# Shaping a nanobody against a bacterial AMP-binding protein

The target, an AMP-binding protein or one domain of it: TEVDYPKEKTIVDLFLEQVSKTPEAIAVVFEGEELSYKELDNRSNQLGHYLQDQGVEPDDLVGICLDRSLEMLIGILGILKSGGAYVPIDPEYPKDRIDYMLDDAGIRLVLSIETSVDVIANREDLS

The starting nanobody, our binder: QVQLQESGGGLVQAGGSLRLSCAASGTDISTVGMGWYRQAPGKQREWVAGINTKGSTRYADFVKGRFTISRDNAKNTVFLQMNSLKPEDTAVYYCNRRVIDISGGLGPWGKGTQVTVSS

Structure prediction before any mutation:
């Protein structure tokens, strides 16, 4: 008996099922901070829509250059919800190695966190 | 510090052409994707065109076929060739790296260059 071709659910599909079942349950804990399924869903939806507005289309490669964090999970889910595919980039790699990876992969855009670019002054213009 | 200087805008009749330039400093544009954006009065800034590190291009539906994004890595400069301009293309145009701060917005931005298309 061959293994048939089942209709598999994506990671996003499974996540959304859990949000529907237990929206107030804690989905992730990192270094003492917590997000519920509802909070994670809200933040990743906002990011996914934003990425689509930035021109991300299905199967576009989007780099994600973040340390392990709540933001990393939000980023991954947001990219997947936008229809893109994420490409993890370790921020601890030397800059030359990161630059090579970005060039080699043909990345459409990169998600990062403001602290990794050391631009607190730029954030003042936004708040 | 990354700085972006847009130029090449101006007043042009509908159907005309303009070529925008974006000179970057403090970053090597060959290692990241670059894009053009625009903001008309009273509207949110919107994506117009992008070019990835491999030179592959993508365009918003409303400008596809009329604009061409390109870059000259040796000059650290990005271009937007705009043909068949329409009055609805009137806006301030900006360039930026395709690096998004996940906790906020895009930054930094240049001052932009005004494009005005008369009917």

The site spans a target helix bearing L47, Y50 and Q54, a strand from L109 to L111, and nearby loops. The binder's CDR3 initially pairs with that strand, while CDR2 meets the target's E57, D60 and R108. Numbering is sequential along each chain, without antibody conventions.

All structures and binding effects here are computed, not measured in a laboratory. Each step modifies the baseline, the best design so far.

## Step 1: G105Y

The binder's G105, in CDR3, has no steady target contact. What does tyrosine do to binding here?

It greatly impairs predicted binding, and no reliable pose emerges. The loop may be unable to accommodate the large ring.

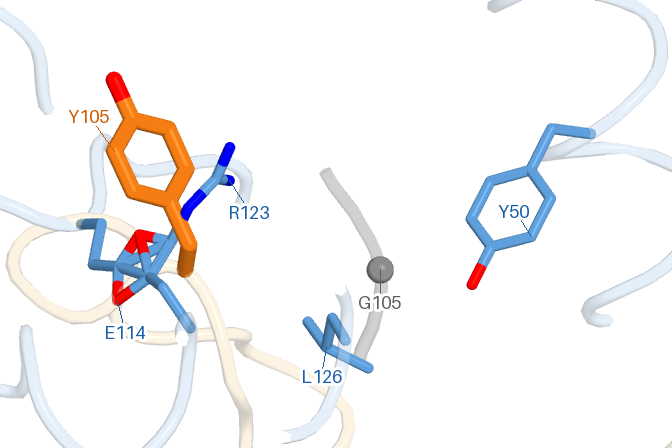
G105Y, overlaid on the earlier pose near target Y50 and E114, with the old side chain gray, the new orange and target residues blue. Dashes in these pictures mark polar contacts in a single prediction; the description keeps to bonds found in a majority of the models.

## Step 2: N52D + R98K

The binder's N52 hydrogen-bonds to target G106's backbone and touches R108. Its R98 meets target Q54 and L109 and pairs backbones with V110. How would you characterise this double substitution?

Predicted binding is severely impaired, with no dependable pose. Aspartate cannot donate asparagine's hydrogen bond, which may matter, but this step cannot separate the substitutions.

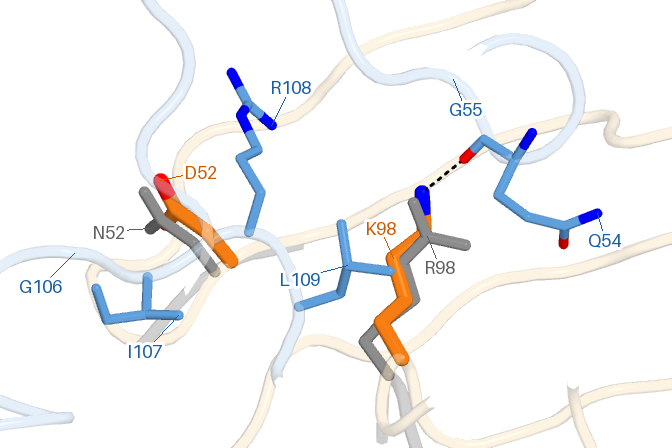
N52D + R98K near target Q54, G106 and R108.

## Step 3: S56N + S103Y

The binder's S56 hydrogen-bonds to target R108, while its S103 has no steady partner. Does this variant bind more tightly than the baseline?

No, predicted binding is weaker. The pose is too uncertain to implicate either enlarged side chain.

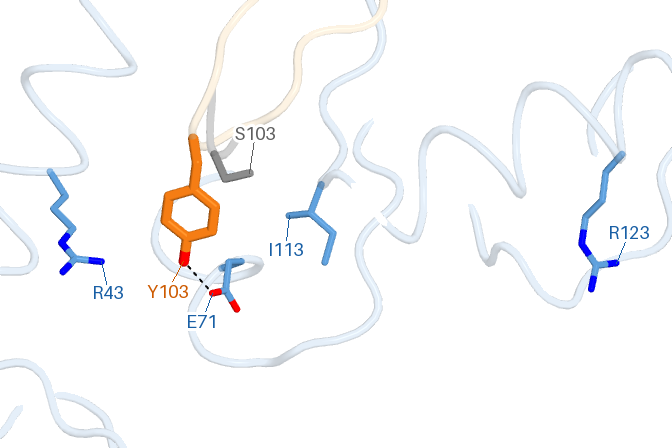
S103Y near target E71 and I113.

## Step 4: R98K

The binder's R98, in CDR3, hydrogen-bonds to target Q54's backbone and lies against L109. How would you sum up lysine's effect alone?

Predicted binding is essentially unaltered, so the baseline stands. In a shifted pose, K98 bonds to target I107's backbone, touches R108 and keeps the V110 pairing. This suggests that step 2's loss involves N52D, alone or in combination.

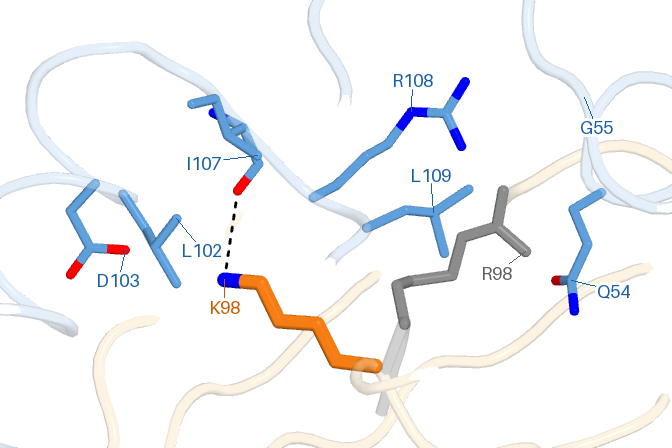
R98K near target Q54, I107 and R108.

## Step 5: R98Q

Again we replace the binder's R98, beside target Q54 and L109. What does neutral glutamine do?

It enhances predicted binding and enters the baseline. Q98 hydrogen-bonds to target R108 while keeping L109 and V110. The pose shifts: binder Y37 gains a bond to target Q54, and binder T53 and S56 lose theirs. Glutamine probably suits R108 because it can accept a hydrogen bond and, unlike arginine or lysine, brings no positive charge.

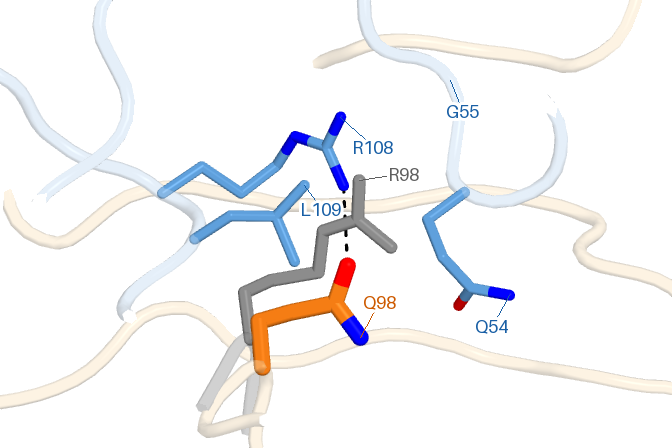
R98Q near target R108 and L109.

## Step 6: D28I

The binder's D28, in CDR1, makes no lasting contact. What outcome would you expect from isoleucine?

Predicted binding improves, and we keep the substitution. I28 rests against target E124 and D125, and the shifted pose brings binder T27 and R97 to target A121. Removing a negative charge near this acidic patch plausibly lets CDR1 settle closer.

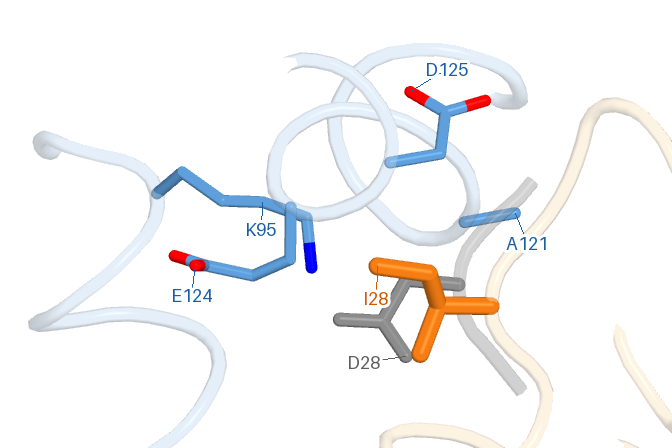
D28I near target A121, E124 and D125.

## Step 7: I100W + L106R

In CDR3, the binder's I100 nestles against target Y50, L109 and L111 and pairs backbones with V110 and S112. Its L106 grazes target Y50 and Q54. Is binding tighter with tryptophan and arginine?

No, it is predicted to be far weaker, without a credible pose. Tryptophan may overfill the hydrophobic patch, though the new charge could also contribute.

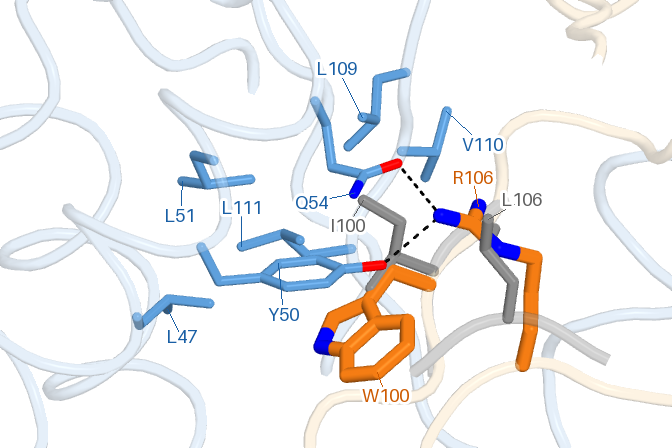
I100W + L106R near target Y50, L109 and L111.

## Step 8: R58K + G105P

The binder's R58 forms salt bridges with target E57 and D60, and its G105 now brushes target Y50. What is the consequence of changing both?

Predicted binding is enhanced, and both carry forward. K58 keeps the salt bridges, and P105 still only brushes Y50. Binder L106 gains target I113 and E114, and binder I28 gains N122, although binder I102 loses its backbone pairing with S112. Compact proline may steady the loop in a way tyrosine does not, but neither substitution is isolated.

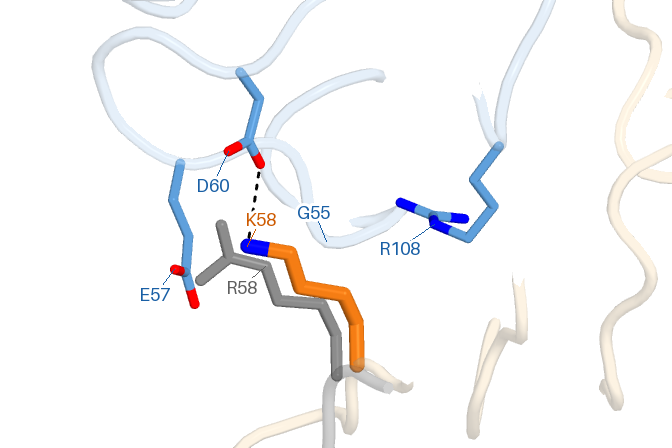
R58K near target E57, D60 and R108.

## Step 9: I51M

The binder's I51, in CDR2, scarcely reaches target R108. What does methionine do?

It impairs predicted binding. M51 is equally peripheral, while binder I28 loses target N122 and binder K54 gains G106. These contacts offer no clear explanation.

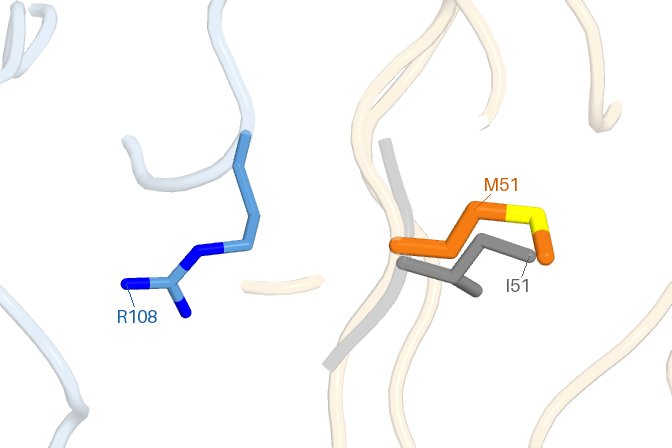
I51M near target R108.

## Step 10: I100R

The binder's I100 sits against target Y50, L109 and L111. How does arginine fare there?

Predicted binding is greatly impaired, and the model cannot place the binder confidently. Burying a long, charged side chain among hydrophobic residues is probably costly.

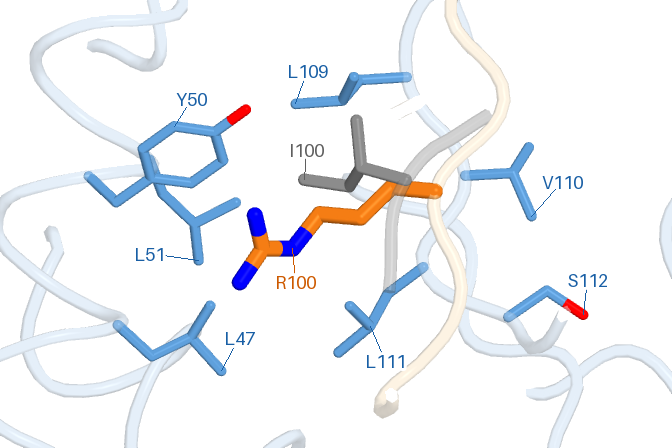
I100R, overlaid on the earlier pose near target Y50, L109 and L111.

## Step 11: I102T

The binder's I102, in CDR3, now leans on target L111. Does threonine tighten binding?

No, predicted binding is essentially unchanged, and isoleucine stays. T102 only skims target L47, I74 and L111, while binder V32 gains target A121. Isoleucine's packing here seems dispensable, or is compensated elsewhere.

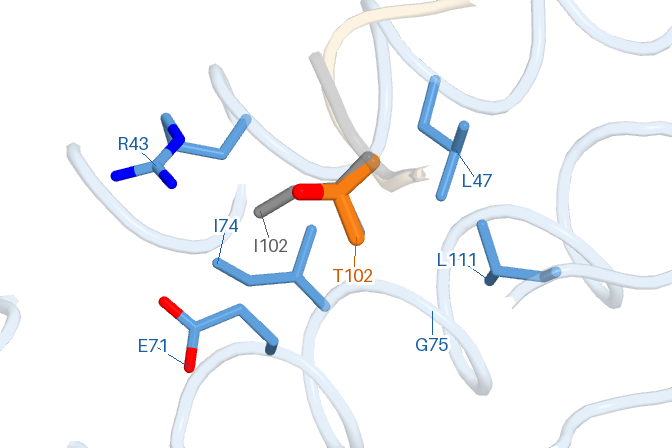
I102T near target L47, I74 and L111.

## Step 12: D101R

The binder's D101 lightly touches target L111, S112 and I113. What follows from reversing its charge?

Predicted binding is sharply reduced. R101 bonds to target I113's backbone and lies against E114, but the pose shifts, and binder I28, K54 and R97 lose contacts with target N122, D103 and A121, respectively. The local gain apparently comes at the wider interface's expense.

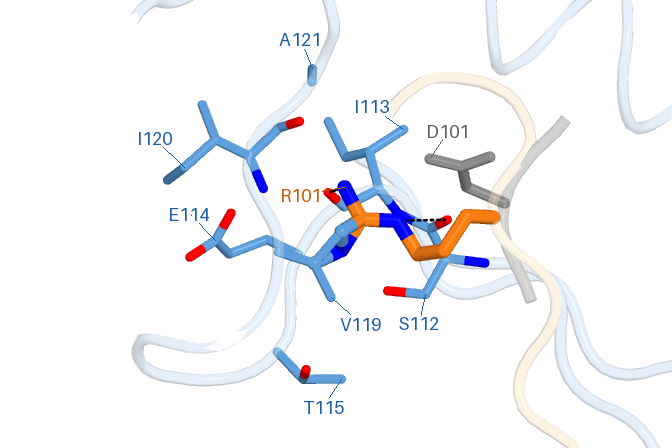
D101R near target I113 and E114.

## Step 13: K54D

The binder's K54, in CDR2, lies against target D103 and hydrogen-bonds to its backbone. What does aspartate do?

It impairs predicted binding. D54 loses D103 and just grazes target G106. A short acid probably cannot replace that bond and may be repelled by target D103 and D104.

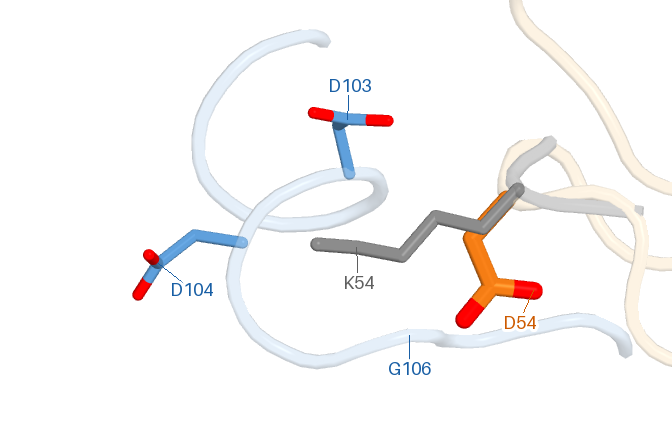
K54D near target D103, D104 and G106.

## Step 14: Q98V + I100L

The binder's Q98 bonds to target R108, its I100 contacts Y50, L109 and L111, and both pair with the target's backbone. How would you characterise valine and leucine here?

Predicted binding is severely impaired. V98 keeps only target L109, and L100 keeps Y50 and L111. As the pose shifts, the R108 bond and the backbone pairing with V110 and S112 disappear. Losing that pairing is a likely cause, though either substitution could be responsible.

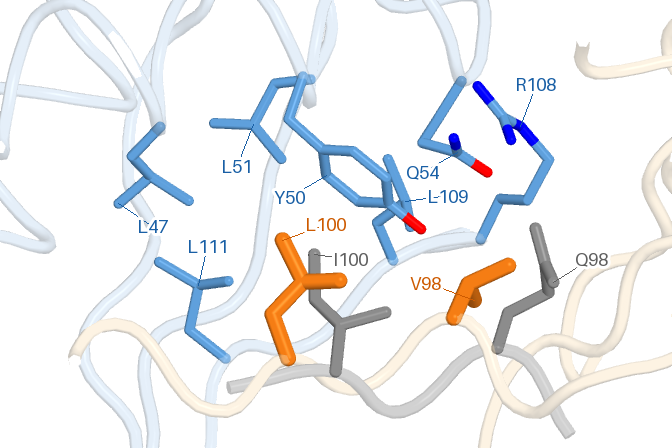
Q98V + I100L near target Y50, R108 and L109.

## Step 15: I51D + I102L

The binder's I51 hardly touches target R108, and its I102 rests on L111. Does this pair bind more tightly?

Yes, by prediction, and both join the baseline. L102 reaches target L47, E71 and I74 as well as L111, while D51 remains marginal. Binder Q1 and R97 gain hydrogen bonds to target E124 and I120. Leucine may fill its patch better, or aspartate may complement target R108 from a distance; we cannot divide the credit.

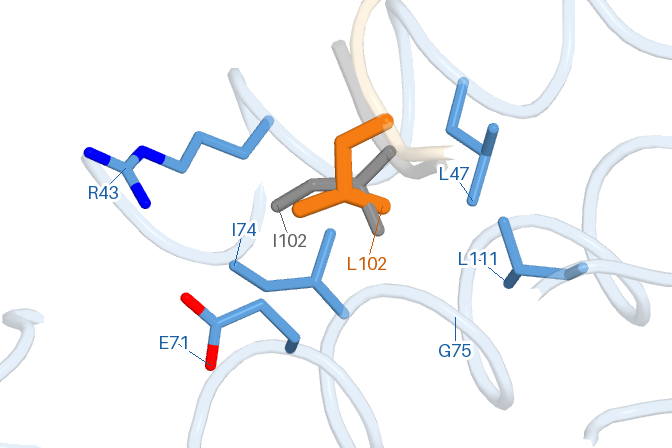
I102L near target L47, E71, I74 and L111.

## Step 16: V32H + D101I

The binder's V32 contacts target A121, and its D101 skims L111 through I113. What is the net effect of histidine and isoleucine?

Predicted binding is reduced. I101 gains packing against target S112, I113 and V117, but H32 merely brushes I120. The pose shifts, costing binder Q1 and T27 their hydrogen bonds. As in step 12, added contact at binder position 101 accompanies losses elsewhere, though histidine may share the blame.

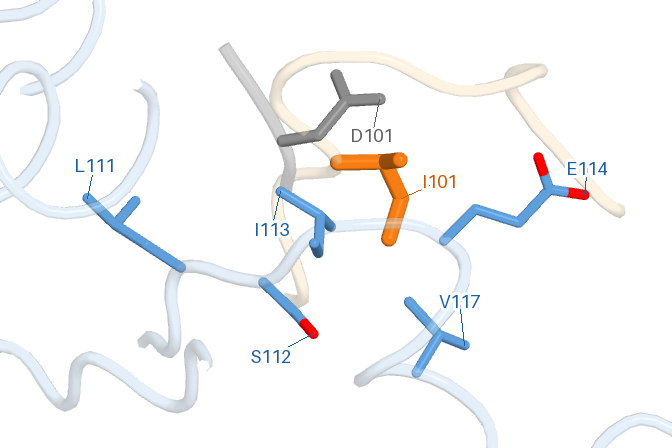
D101I near target S112, I113 and V117.

## Step 17: G33E + I100V

The binder's G33, in CDR1, grazes target I107 and R108, while its I100 contacts Y50, L109 and L111. What do glutamate and valine do?

They greatly impair predicted binding. E33 touches target R108 without forming a salt bridge. V100 retains the backbone pairing but loses L109, and binder Q1 and R97 lose hydrogen bonds. Valine may underfill its patch, or glutamate may crowd the interface.

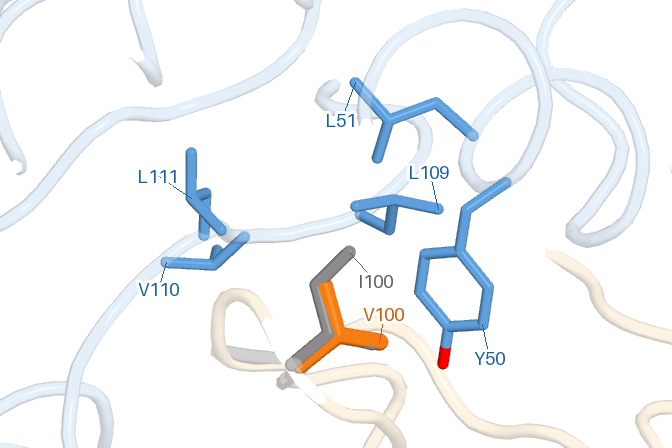
I100V near target Y50, L109 and L111.

## The resulting design

The best design, from step 15, carries D28I + I51D + R58K + R98Q + I102L + G105P. It is predicted to bind far better than the start, with a confidently modelled interface.

Its sequence: QVQLQESGGGLVQAGGSLRLSCAASGTIISTVGMGWYRQAPGKQREWVAGDNTKGSTKYADFVKGRFTISRDNAKNTVFLQMNSLKPEDTAVYYCNRQVIDLSGPLGPWGKGTQVTVSS

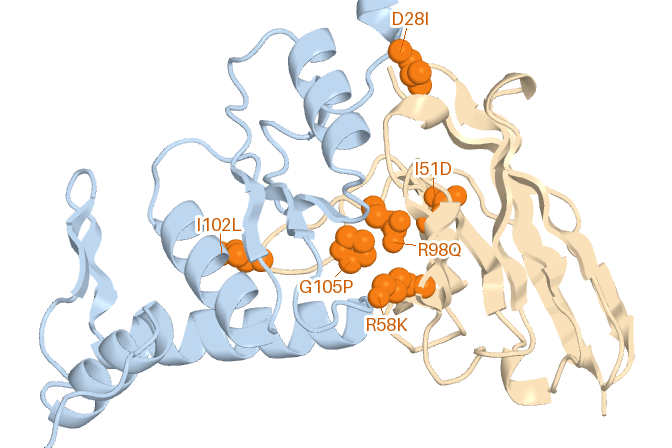
The final complex, target pale blue and binder pale orange, with side chains that differ from the start as orange spheres.

## What this target wants

The predictions favor a CDR3 that pairs backbones with target V110 and S112. At binder position 98, they prefer neutral glutamine to a positive charge beside target R108. At binder position 100, they favor isoleucine against target Y50, L109 and L111: every variant replacing it fares far worse, although only arginine is tried alone. Binder position 102 is more forgiving, with leucine reaching target L47 and I74 in the best design.

Around this core, the predictions favor the binder's hydrophobic I28 over aspartate, N52 as a donor to target G106, K54 beside target D103, and a positive residue at 58 for target E57 and D60. The binder's D51 and P105 are supported only in combination.

On the binder, they argue against acid at 54 and probably 52, methionine at 51, arginine at 100 or 101, and tyrosine at 105. They also discourage gaining a local contact at the cost of contacts across the rest of the site.